A binder for this site on CtsR, a transcriptional repressor from Thermoanaerobacteraceae, has to deal with two kinds of chemistry at once. The largely helical surface offers leucine, valine, methionine and tryptophan side chains that can be shielded from water, but among them lie charged and polar groups that are costly to bury without a partner. The starting design is a minibinder of 66 residues. All structures and outcomes described here are model predictions, and none comes from an experiment.

Target sequence: MRSLADEIEAYLRQLLAQSPTGQVVVRRSALANQFGCTPAQINYVLSTRFTAWHGFWVESRRGGGGFLRISRLCSPDYRELLRKFLQALEGGIGEGEAVGFLTRLREEGILSNREACLVQRMLTQGLAGLPPTWRPRLRASLLRALLTAVLGSQD

Starting binder sequence: MRKYENLTPSLKRIVENVKEFREELKNGDEPKARVVLKAYIRLVAIKEGDEDFDEVLQELLDELNQ

In silico complex, binder last:
């Protein structure tokens, strides 16, 4: 038996597959009307099937009938990227390696070009006035905060 | 007496960097960069341990949380 959640998921995946940007903007209420369900049921599908672990990013405003922006993350190997990132952060990270990871996150669609640029400047310009011995661990701590934001922003 | 004016030149430079980053985040949809800036502020305040600096940074952090 195909569930209503399965039907909603399939429809959204189809829209994303047809999108040239990998993003879809829809009204939550329009989706609920289309499928004869509640906005809460739409939220359930998004929270269980469109997470960062599934390769998606969902932005919404509270209010039930507002807009949803759903984005496809680009790489099927997204979890492996996160694992490698976490390993590289143990004990501190160098500037070149950190910039490389930011570049990869941008290429995977996890960061916009502007977010990657701003974070890179915080890790380079922002640390330049601090003692050199602090920089590797501070850099790693900032990147860990970034990763936490990536994983937590689905809520 | 202004807390900012009590800061050393190196601490003033850090505050000015934070203000610049905050301005670039103004009106933007950059939630992940905002999280990183907040983490930067907290970590630098802890490492320095200067009361005037901490207060200046806390004001900037409060503005980011609005």
């Amino acid at each position: 038996m195909r569930s209503l959640a399965d039907e909603i998921e399939a429809y959204l995946r189809q829209l994303l597959a047809q999108s040239p940007t990998g993003q879809v903007v829809v009204r939550r209420s329009a989706l609920a009307n289309q499928f004869g369900c509640t906005p809460a049921q739409i939220n359930y599908v998004l929270s269980t099937r469109f997470t960062a672990w599934h390769g998606f990013w969902v932005e919404s405003r509270r209010g039930g009938g507002g807009f949803l922006r759903i984005s496809r993350l680009c790489s099927p190997d997204y979890r492996e990227l996160l694992r490698k990132f976490l390993q590289a952060l143990e004990g501190g990270i160098g500037e070149g390696e950190a910039v490389g990871f930011l570049t990869r996150l941008r290429e995977e669609g996890i960061l916009s070009n502007r977010e990657a640029c701003l974070v890179q400047r915080m890790l380079t310009q922002g640390l330049a006035g601090l003692p050199p011995t602090w920089r590797p661990r501070l850099r790693a701590s900032l990147l860990r905060a970034l990763l936490t934001a990536v994983l937590g922003s689905q809520d | 007496m202004r807390k900012y004016e009590n800061l050393t030149p190196s601490l003033k430079r850090i505050v000015e960097n934070v203000k610049e980053f905050r301005e670039e985040l103004k009106n933007g949809d950059e939630p992940k960069a905002r999280v990183v800036l907040k983490a930067y502020i907290r970590l630098v305040a802890i490492k320095e341990g200067d009361e005037d600096f901490d207060e200046v940074l806390q004001e900037l952090l409060d503005e980011l949380n609005q």

The binder meets the target through its second and third helices and the loop between them. The target's side of the site runs from I110 to S153, so residues numbered above 100 belong to the target and all others to the binder. Each design makes one substitution in the incumbent, the best design so far, and is compared with it.

## Design 1: L37M

L37, in the third helix, rests against the target's M122. Once L37M is made, the predicted interaction with the target is severely undermined. Methionine still reaches M122, while V35 loses contact with A145 and L43 with L138. These changes do not readily explain so large a loss, though branched leucine may fit the space better than flexible methionine. The starting design remains the incumbent.

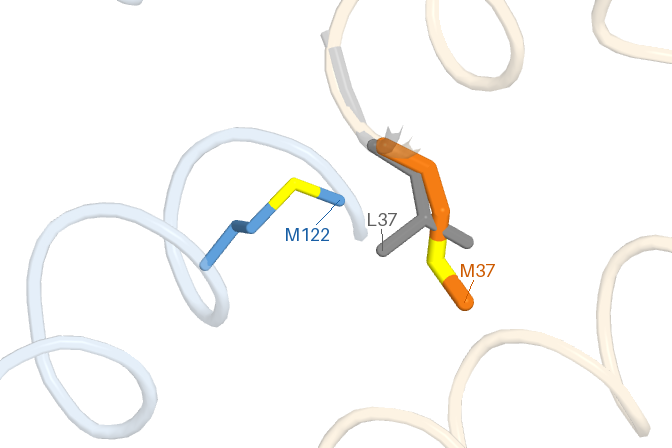
L37M beside the target's M122, with the old side chain in gray, the new one in orange and target residues in blue. Only one of the repeated predictions is pictured each time, with dashes for its possible hydrogen bonds; the text follows the consensus of the predictions, so the two can differ.

## Design 2: E48V

Farther along the third helix, E48 lies against the target's W134. E48V appears beneficial to predicted binding and becomes the incumbent. Valine keeps the contact, and a nonpolar group probably suits the indole ring better than a carboxylate that needs water. The V35 and L43 contacts lost in the previous design disappear here too, so their loss alone is unlikely to explain that result.

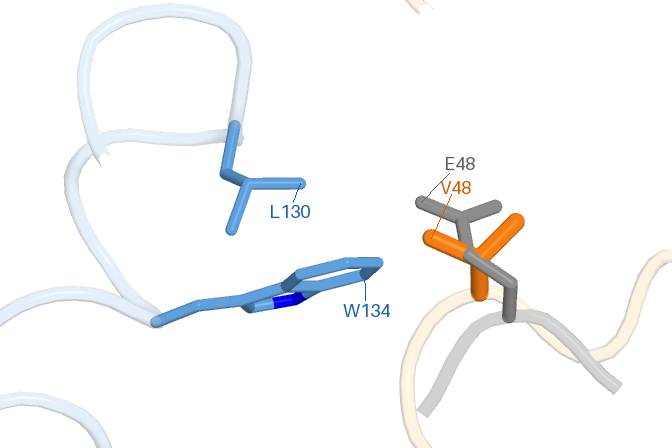
E48V with the target's L130 and W134.

## Design 3: N17H

N17, in the second helix, touches the target's Q125 and hydrogen bonds to it. In the model, N17H renders the binder about as sticky toward the target as before. Histidine stays against Q125 and bonds to its backbone, apparently trading one polar contact for another of similar worth. The incumbent stands.

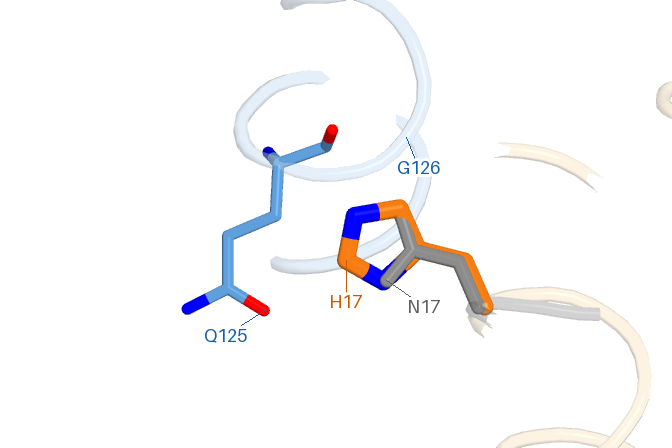
N17H with the target's Q125 and G126.

## Design 4: E24K

E24, also in the second helix, forms a salt bridge with R121, lies against L118 and shares a backbone hydrogen bond with R114. The calculation for E24K gives essentially unaltered binding, and E24 stays. Lysine gives up the salt bridge but keeps the other two contacts. That even a charge reversal is tolerated suggests the bridge is dispensable.

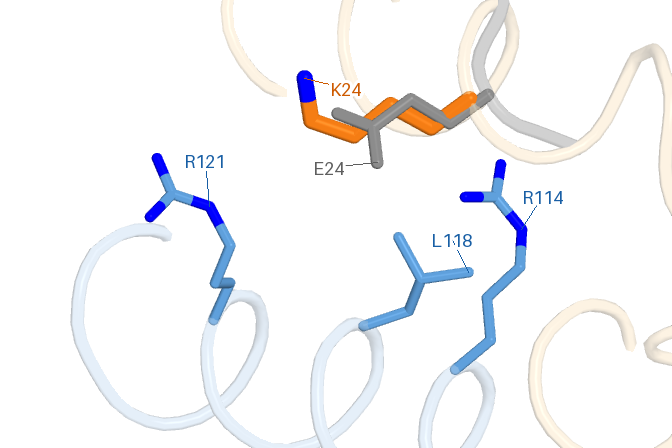
E24K with the target's R114, L118 and R121.

## Design 5: E24A

E24A shortens the same glutamate, with its contacts to R114, L118 and R121, to a methyl side chain. Once it is made, the predicted interaction is greatly weakened, and the incumbent is kept. The model cannot place this binder with confidence. Glutamate and lysine both have a methylene stretch that can cover L118, and its absence is a plausible cause.

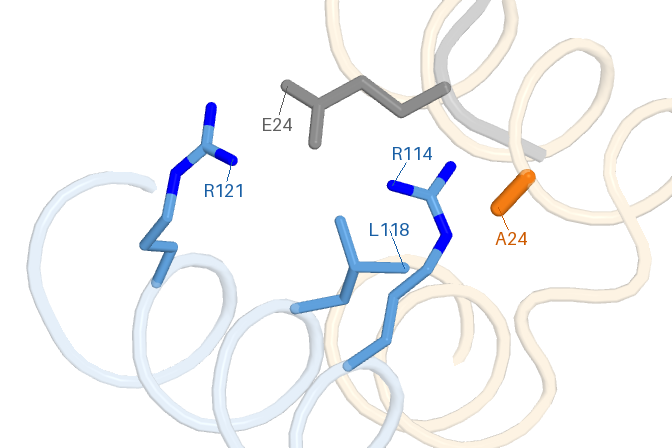
E24A laid onto the earlier design's pose, with the target's R114, L118 and R121.

## Design 6: S10Y

S10, in the second helix, only grazes G129 in a target loop. S10Y appears inconsequential for predicted binding and is not retained. Tyrosine settles against G129 and hydrogen bonds to its backbone, while E20 loses its salt bridge with R121. The changes may offset each other, or both may matter little.

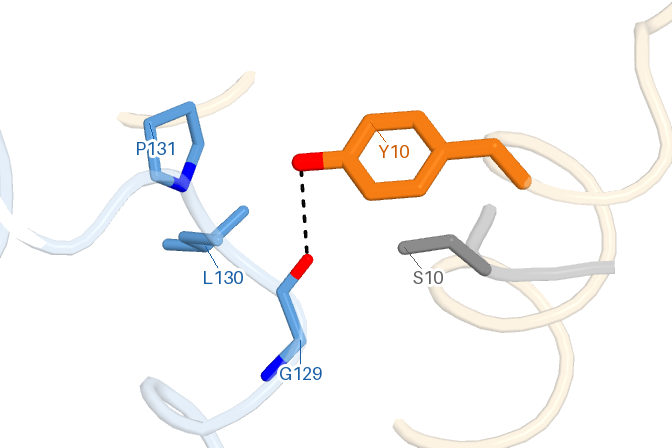
S10Y with the target's G129, L130 and P131.

## Design 7: Y40K

Y40, in the third helix, lies against G126, L127 and L142 and hydrogen bonds to the backbone of G126. Y40K renders the modelled binder far less sticky toward the target, so Y40 stays. No reliable binding arrangement emerges. Tyrosine supplies both a broad ring for the leucines and a hydroxyl for hydrogen bonding, whereas lysine would probably leave a poorly solvated charge in this nonpolar setting.

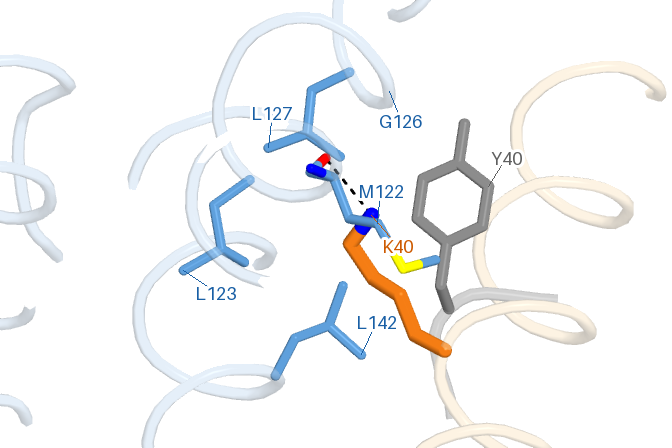
Y40K with the target's M122, L123, G126, L127 and L142.

## Design 8: N17F

N17F replaces the amide that touches and hydrogen bonds to Q125 with an aromatic ring. Computed binding is about the same, and the incumbent is unchanged. Phenylalanine loses the hydrogen bond but spreads over M122, Q125 and G126, while F21 and E30 gain contact with L118. With asparagine, histidine and phenylalanine performing alike, this position seems permissive.

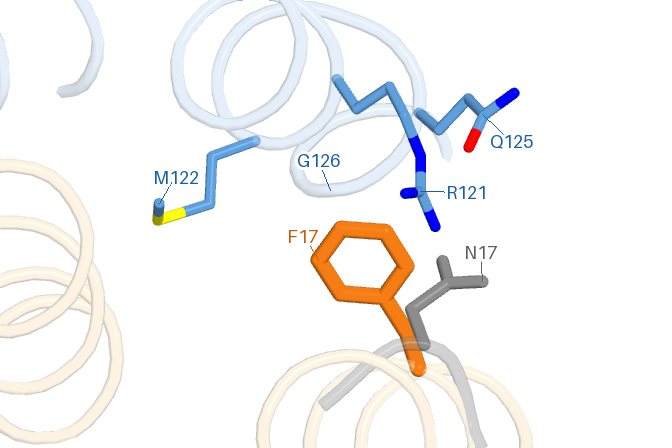
N17F with the target's R121, M122, Q125 and G126.

## Design 9: V36A

V36, in the third helix, nestles among the target's V119, M122, L142 and L146. Once V36A is made, the modelled interaction is undermined, and valine is kept. Alanine only brushes V119, M122 and L142, probably leaving the hydrophobic pocket underfilled. A new hydrogen bond from K32 to the backbone of I110 does not make up the loss.

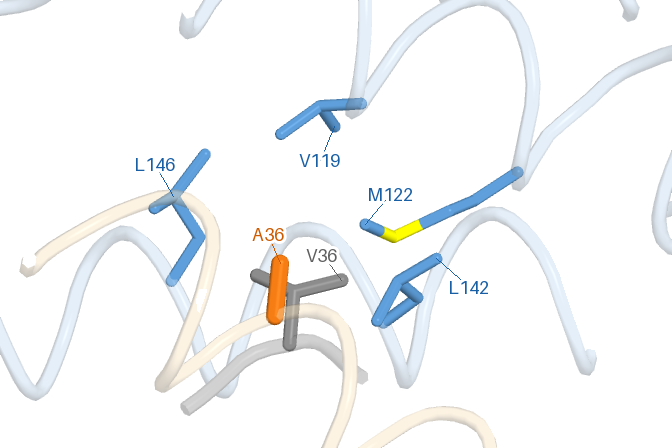
V36A with the target's V119, M122, L142 and L146.

## Design 10: E20D

E20, in the second helix, forms a salt bridge with R121. E20D appears to make little difference to predicted binding and is not carried forward. Aspartate, shorter by one methylene, holds no lasting contact with the target. This ion pair probably contributes little, as is common where water competes for both charges.

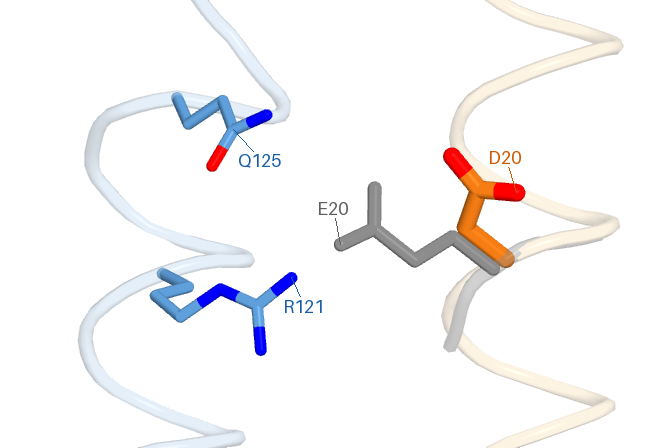
E20D with the target's R121 and Q125.

## Design 11: E24L

E24L puts a branched hydrocarbon in place of the glutamate that contacts R114, L118 and R121. It renders the binder less sticky toward the target in the model, so E24 remains. Leucine keeps the R114 backbone bond and the L118 contact but has no salt bridge. Lysine showed the same pattern without penalty, so the contacts do not explain the difference. A flexible chain with a polar tip may be better suited to lying near two arginines.

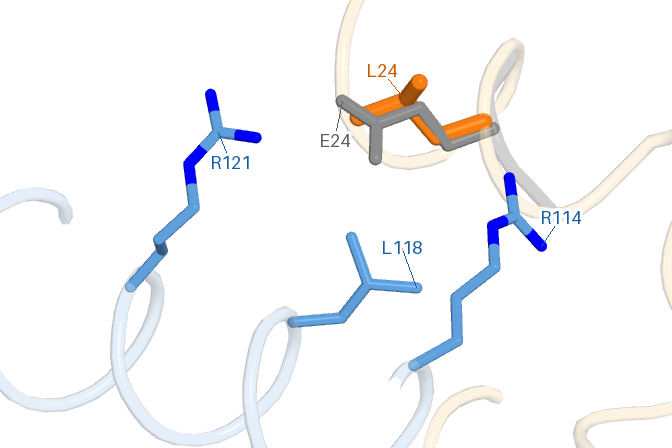
E24L with the target's R114, L118 and R121.

## Design 12: A33K

A33, early in the third helix, sits against the target's L118. For A33K the calculation gives much weaker binding, and alanine is kept. The binder no longer finds a well-defined place on the target. The likely reason is that the two surfaces approach too closely here to admit a long, charged side chain.

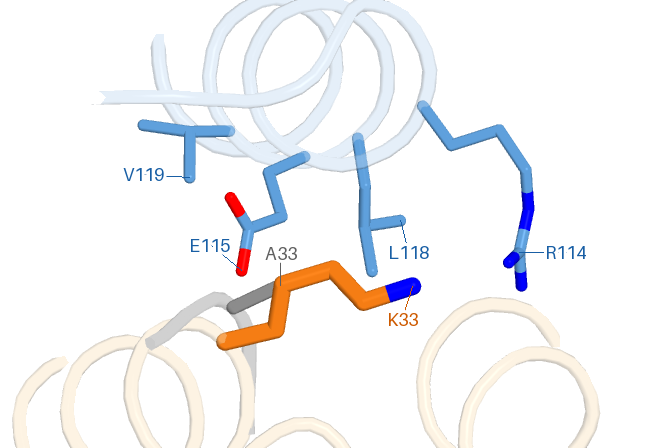
A33K with the target's R114, E115, L118 and V119.

## Design 13: L37K

L37K places a charge on the residue that rests against M122. Once it is made, the predicted interaction is badly undermined, and the incumbent stands. The model settles on no dependable complex. Burying an amine against methionine is probably costly, and the loss with uncharged L37M suggests that leucine's shape matters as well.

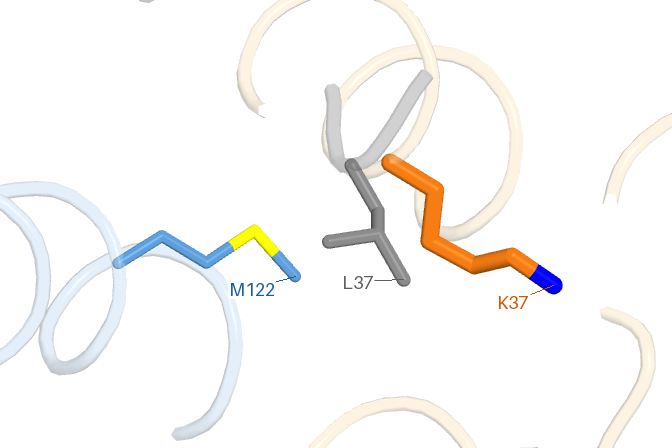
L37K laid onto the earlier design's pose, with the target's M122.

## Design 14: F21W

F21, in the second helix, lies against the target's R121 and M122. F21W appears beneficial to computed binding, and the new incumbent carries it together with E48V. Tryptophan keeps both contacts and extends to G126. Glycine has no side chain to cover the helix surface, so the larger ring can plausibly lie close and bury more area.

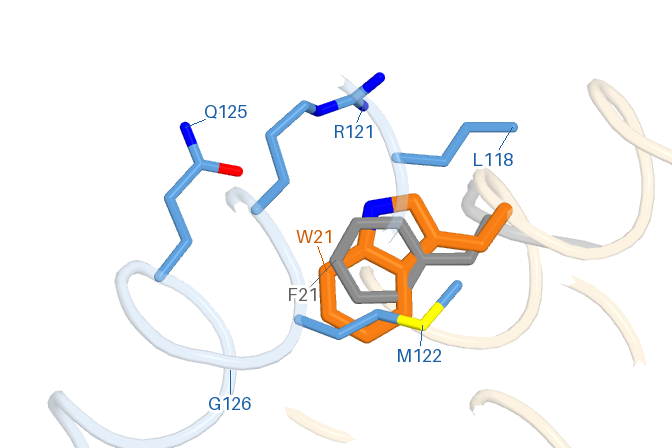
F21W with the target's L118, R121, M122, Q125 and G126.

## Design 15: A39N

A39, in the third helix, makes only glancing contact with L142 and A145. A39N leaves the modelled binder neither appreciably more nor less sticky, and it is not retained. Asparagine rests against A145, while A33 loses a contact with E115. The position seems peripheral enough to accept a small polar group.

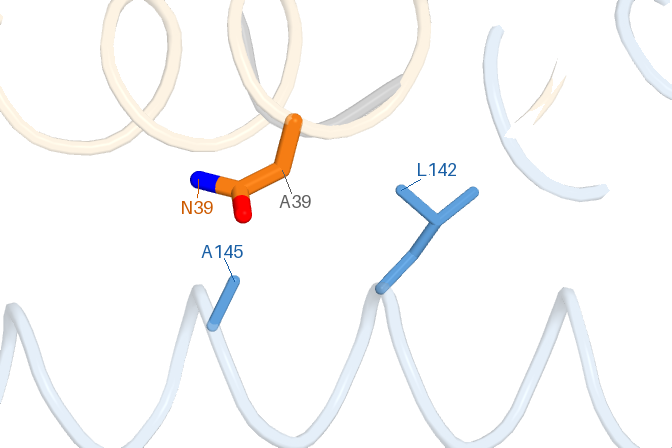
A39N with the target's L142 and A145.

## Design 16: K32R

K32, in the third helix, touches L111, E115 and V150 and shares a backbone hydrogen bond with E115. Binding computed for K32R is essentially unaltered, so lysine stays. Arginine forms a salt bridge with E115, bonds to the backbone of I110 and touches A149 and V150. These gains may merely replace the lost L111 contact, E115 backbone bond and contact between A33 and E115.

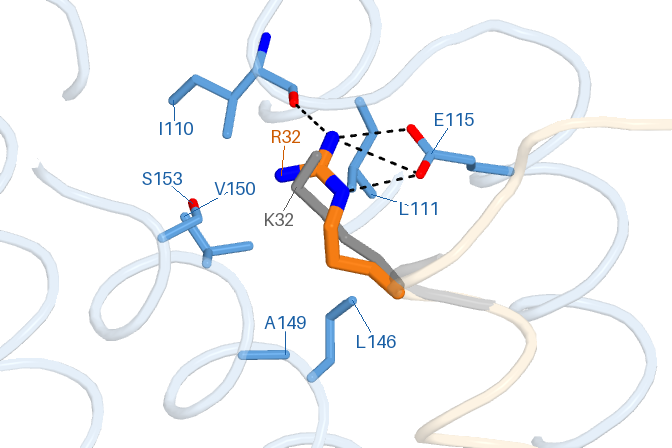
K32R with the target's I110, L111, E115, L146, A149, V150 and S153.

## Design 17: E24H

E24H brings an imidazole ring to the position where glutamate contacts R114, L118 and R121. Once it is made, the predicted interaction is sharply weakened, and the incumbent is kept. The binder shifts on the target, leaving histidine only skimming W134 and R137, while E20 loses its bridge to R121 and A33 its contact with E115. A rigid ring, like alanine and leucine, seems a poor replacement for a long, flexible chain with a charged end.

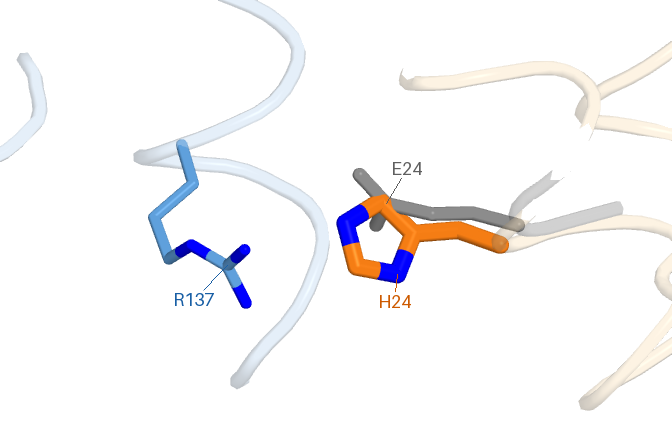
E24H with the old binder laid onto the new pose, beside the target's R137.

## Design 18: E30D

E30, in the binder's loop, touches R114 and E115 and forms a salt bridge with R114. E30D appears inconsequential for modelled binding and is not adopted. Aspartate keeps these contacts and adds L118, but brings its charge close to that of E115. Meanwhile E115 gains a salt bridge with K32 and a backbone hydrogen bond with A33, which may balance the repulsion.

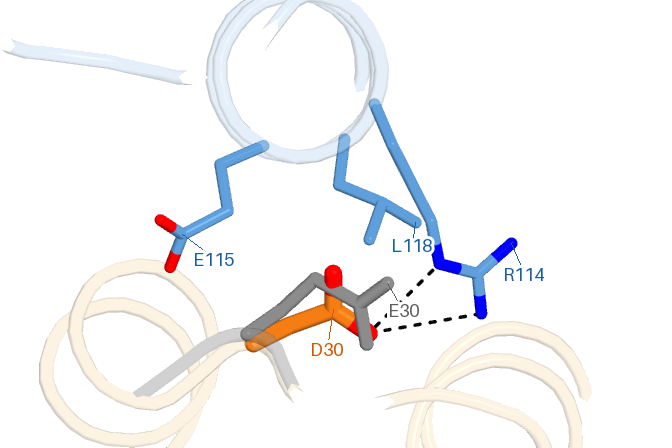
E30D with the old binder laid onto the new pose, beside the target's R114, E115 and L118.

## Design 19: K32H

K32H replaces the lysine that touches L111, E115 and V150 and shares a backbone bond with E115. The binder is predicted to be about as sticky as the incumbent, which stands. Histidine preserves those contacts, reaches A149 and adds another hydrogen bond to E115, as does the backbone of A33. Lysine, arginine and histidine thus seem interchangeable here despite their different bonding patterns.

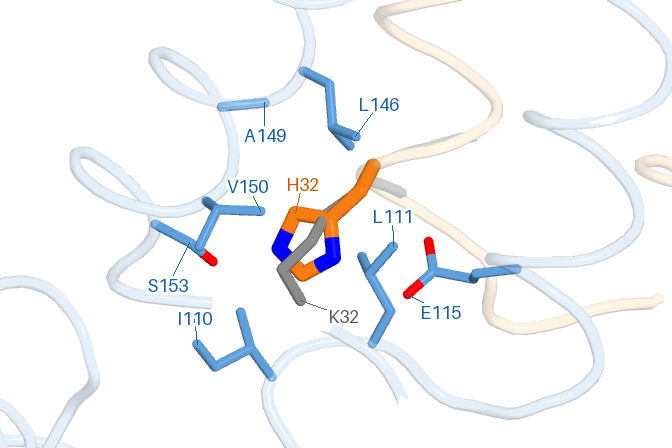
K32H with the target's I110, L111, E115, L146, A149, V150 and S153.

## The resulting design

The best design overall is F21W/E48V. Its interface is modelled with confidence, and its predicted binding is far better than that of the starting design.

Final binder sequence: MRKYENLTPSLKRIVENVKEWREELKNGDEPKARVVLKAYIRLVAIKVGDEDFDEVLQELLDELNQ

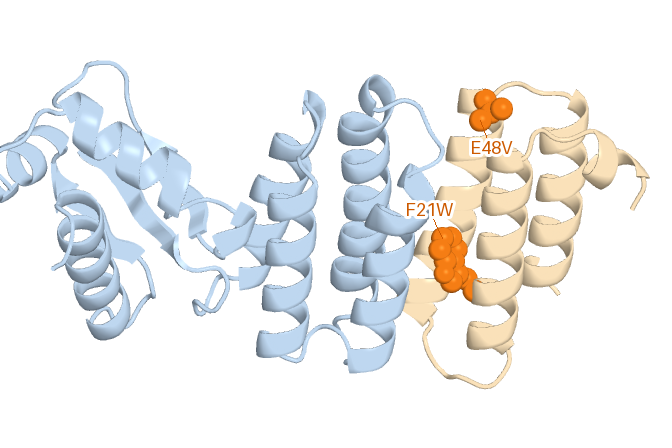
The whole final complex, with the target in pale blue, the binder in pale orange and the substituted side chains W21 and V48 as orange spheres.

## What the target asks of a binder

The predictions favor a closely fitted hydrophobic core around the target's L118, M122 and L142. On the binder's third helix, this means a small residue at 33, valine at 36 to fill its pocket, leucine at 37 against M122, and tyrosine at 40 to cover nonpolar surface while bonding to the G126 backbone. The two gains come from better matching of side chain to surface: tryptophan at 21 across R121, M122 and G126, and nonpolar valine at 48 against W134.

Position 24 appears to need a long, flexible side chain that lies along L118 and ends in a charge of either sign. Positions 10, 17, 20, 30, 32 and 39 tolerate the substitutions tried, and extra hydrogen bonds or salt bridges there bring no clear predicted gain. The predictions argue against lysine at 33, 37 or 40, methionine at 37, a smaller side chain at 36, and alanine, leucine or histidine at 24.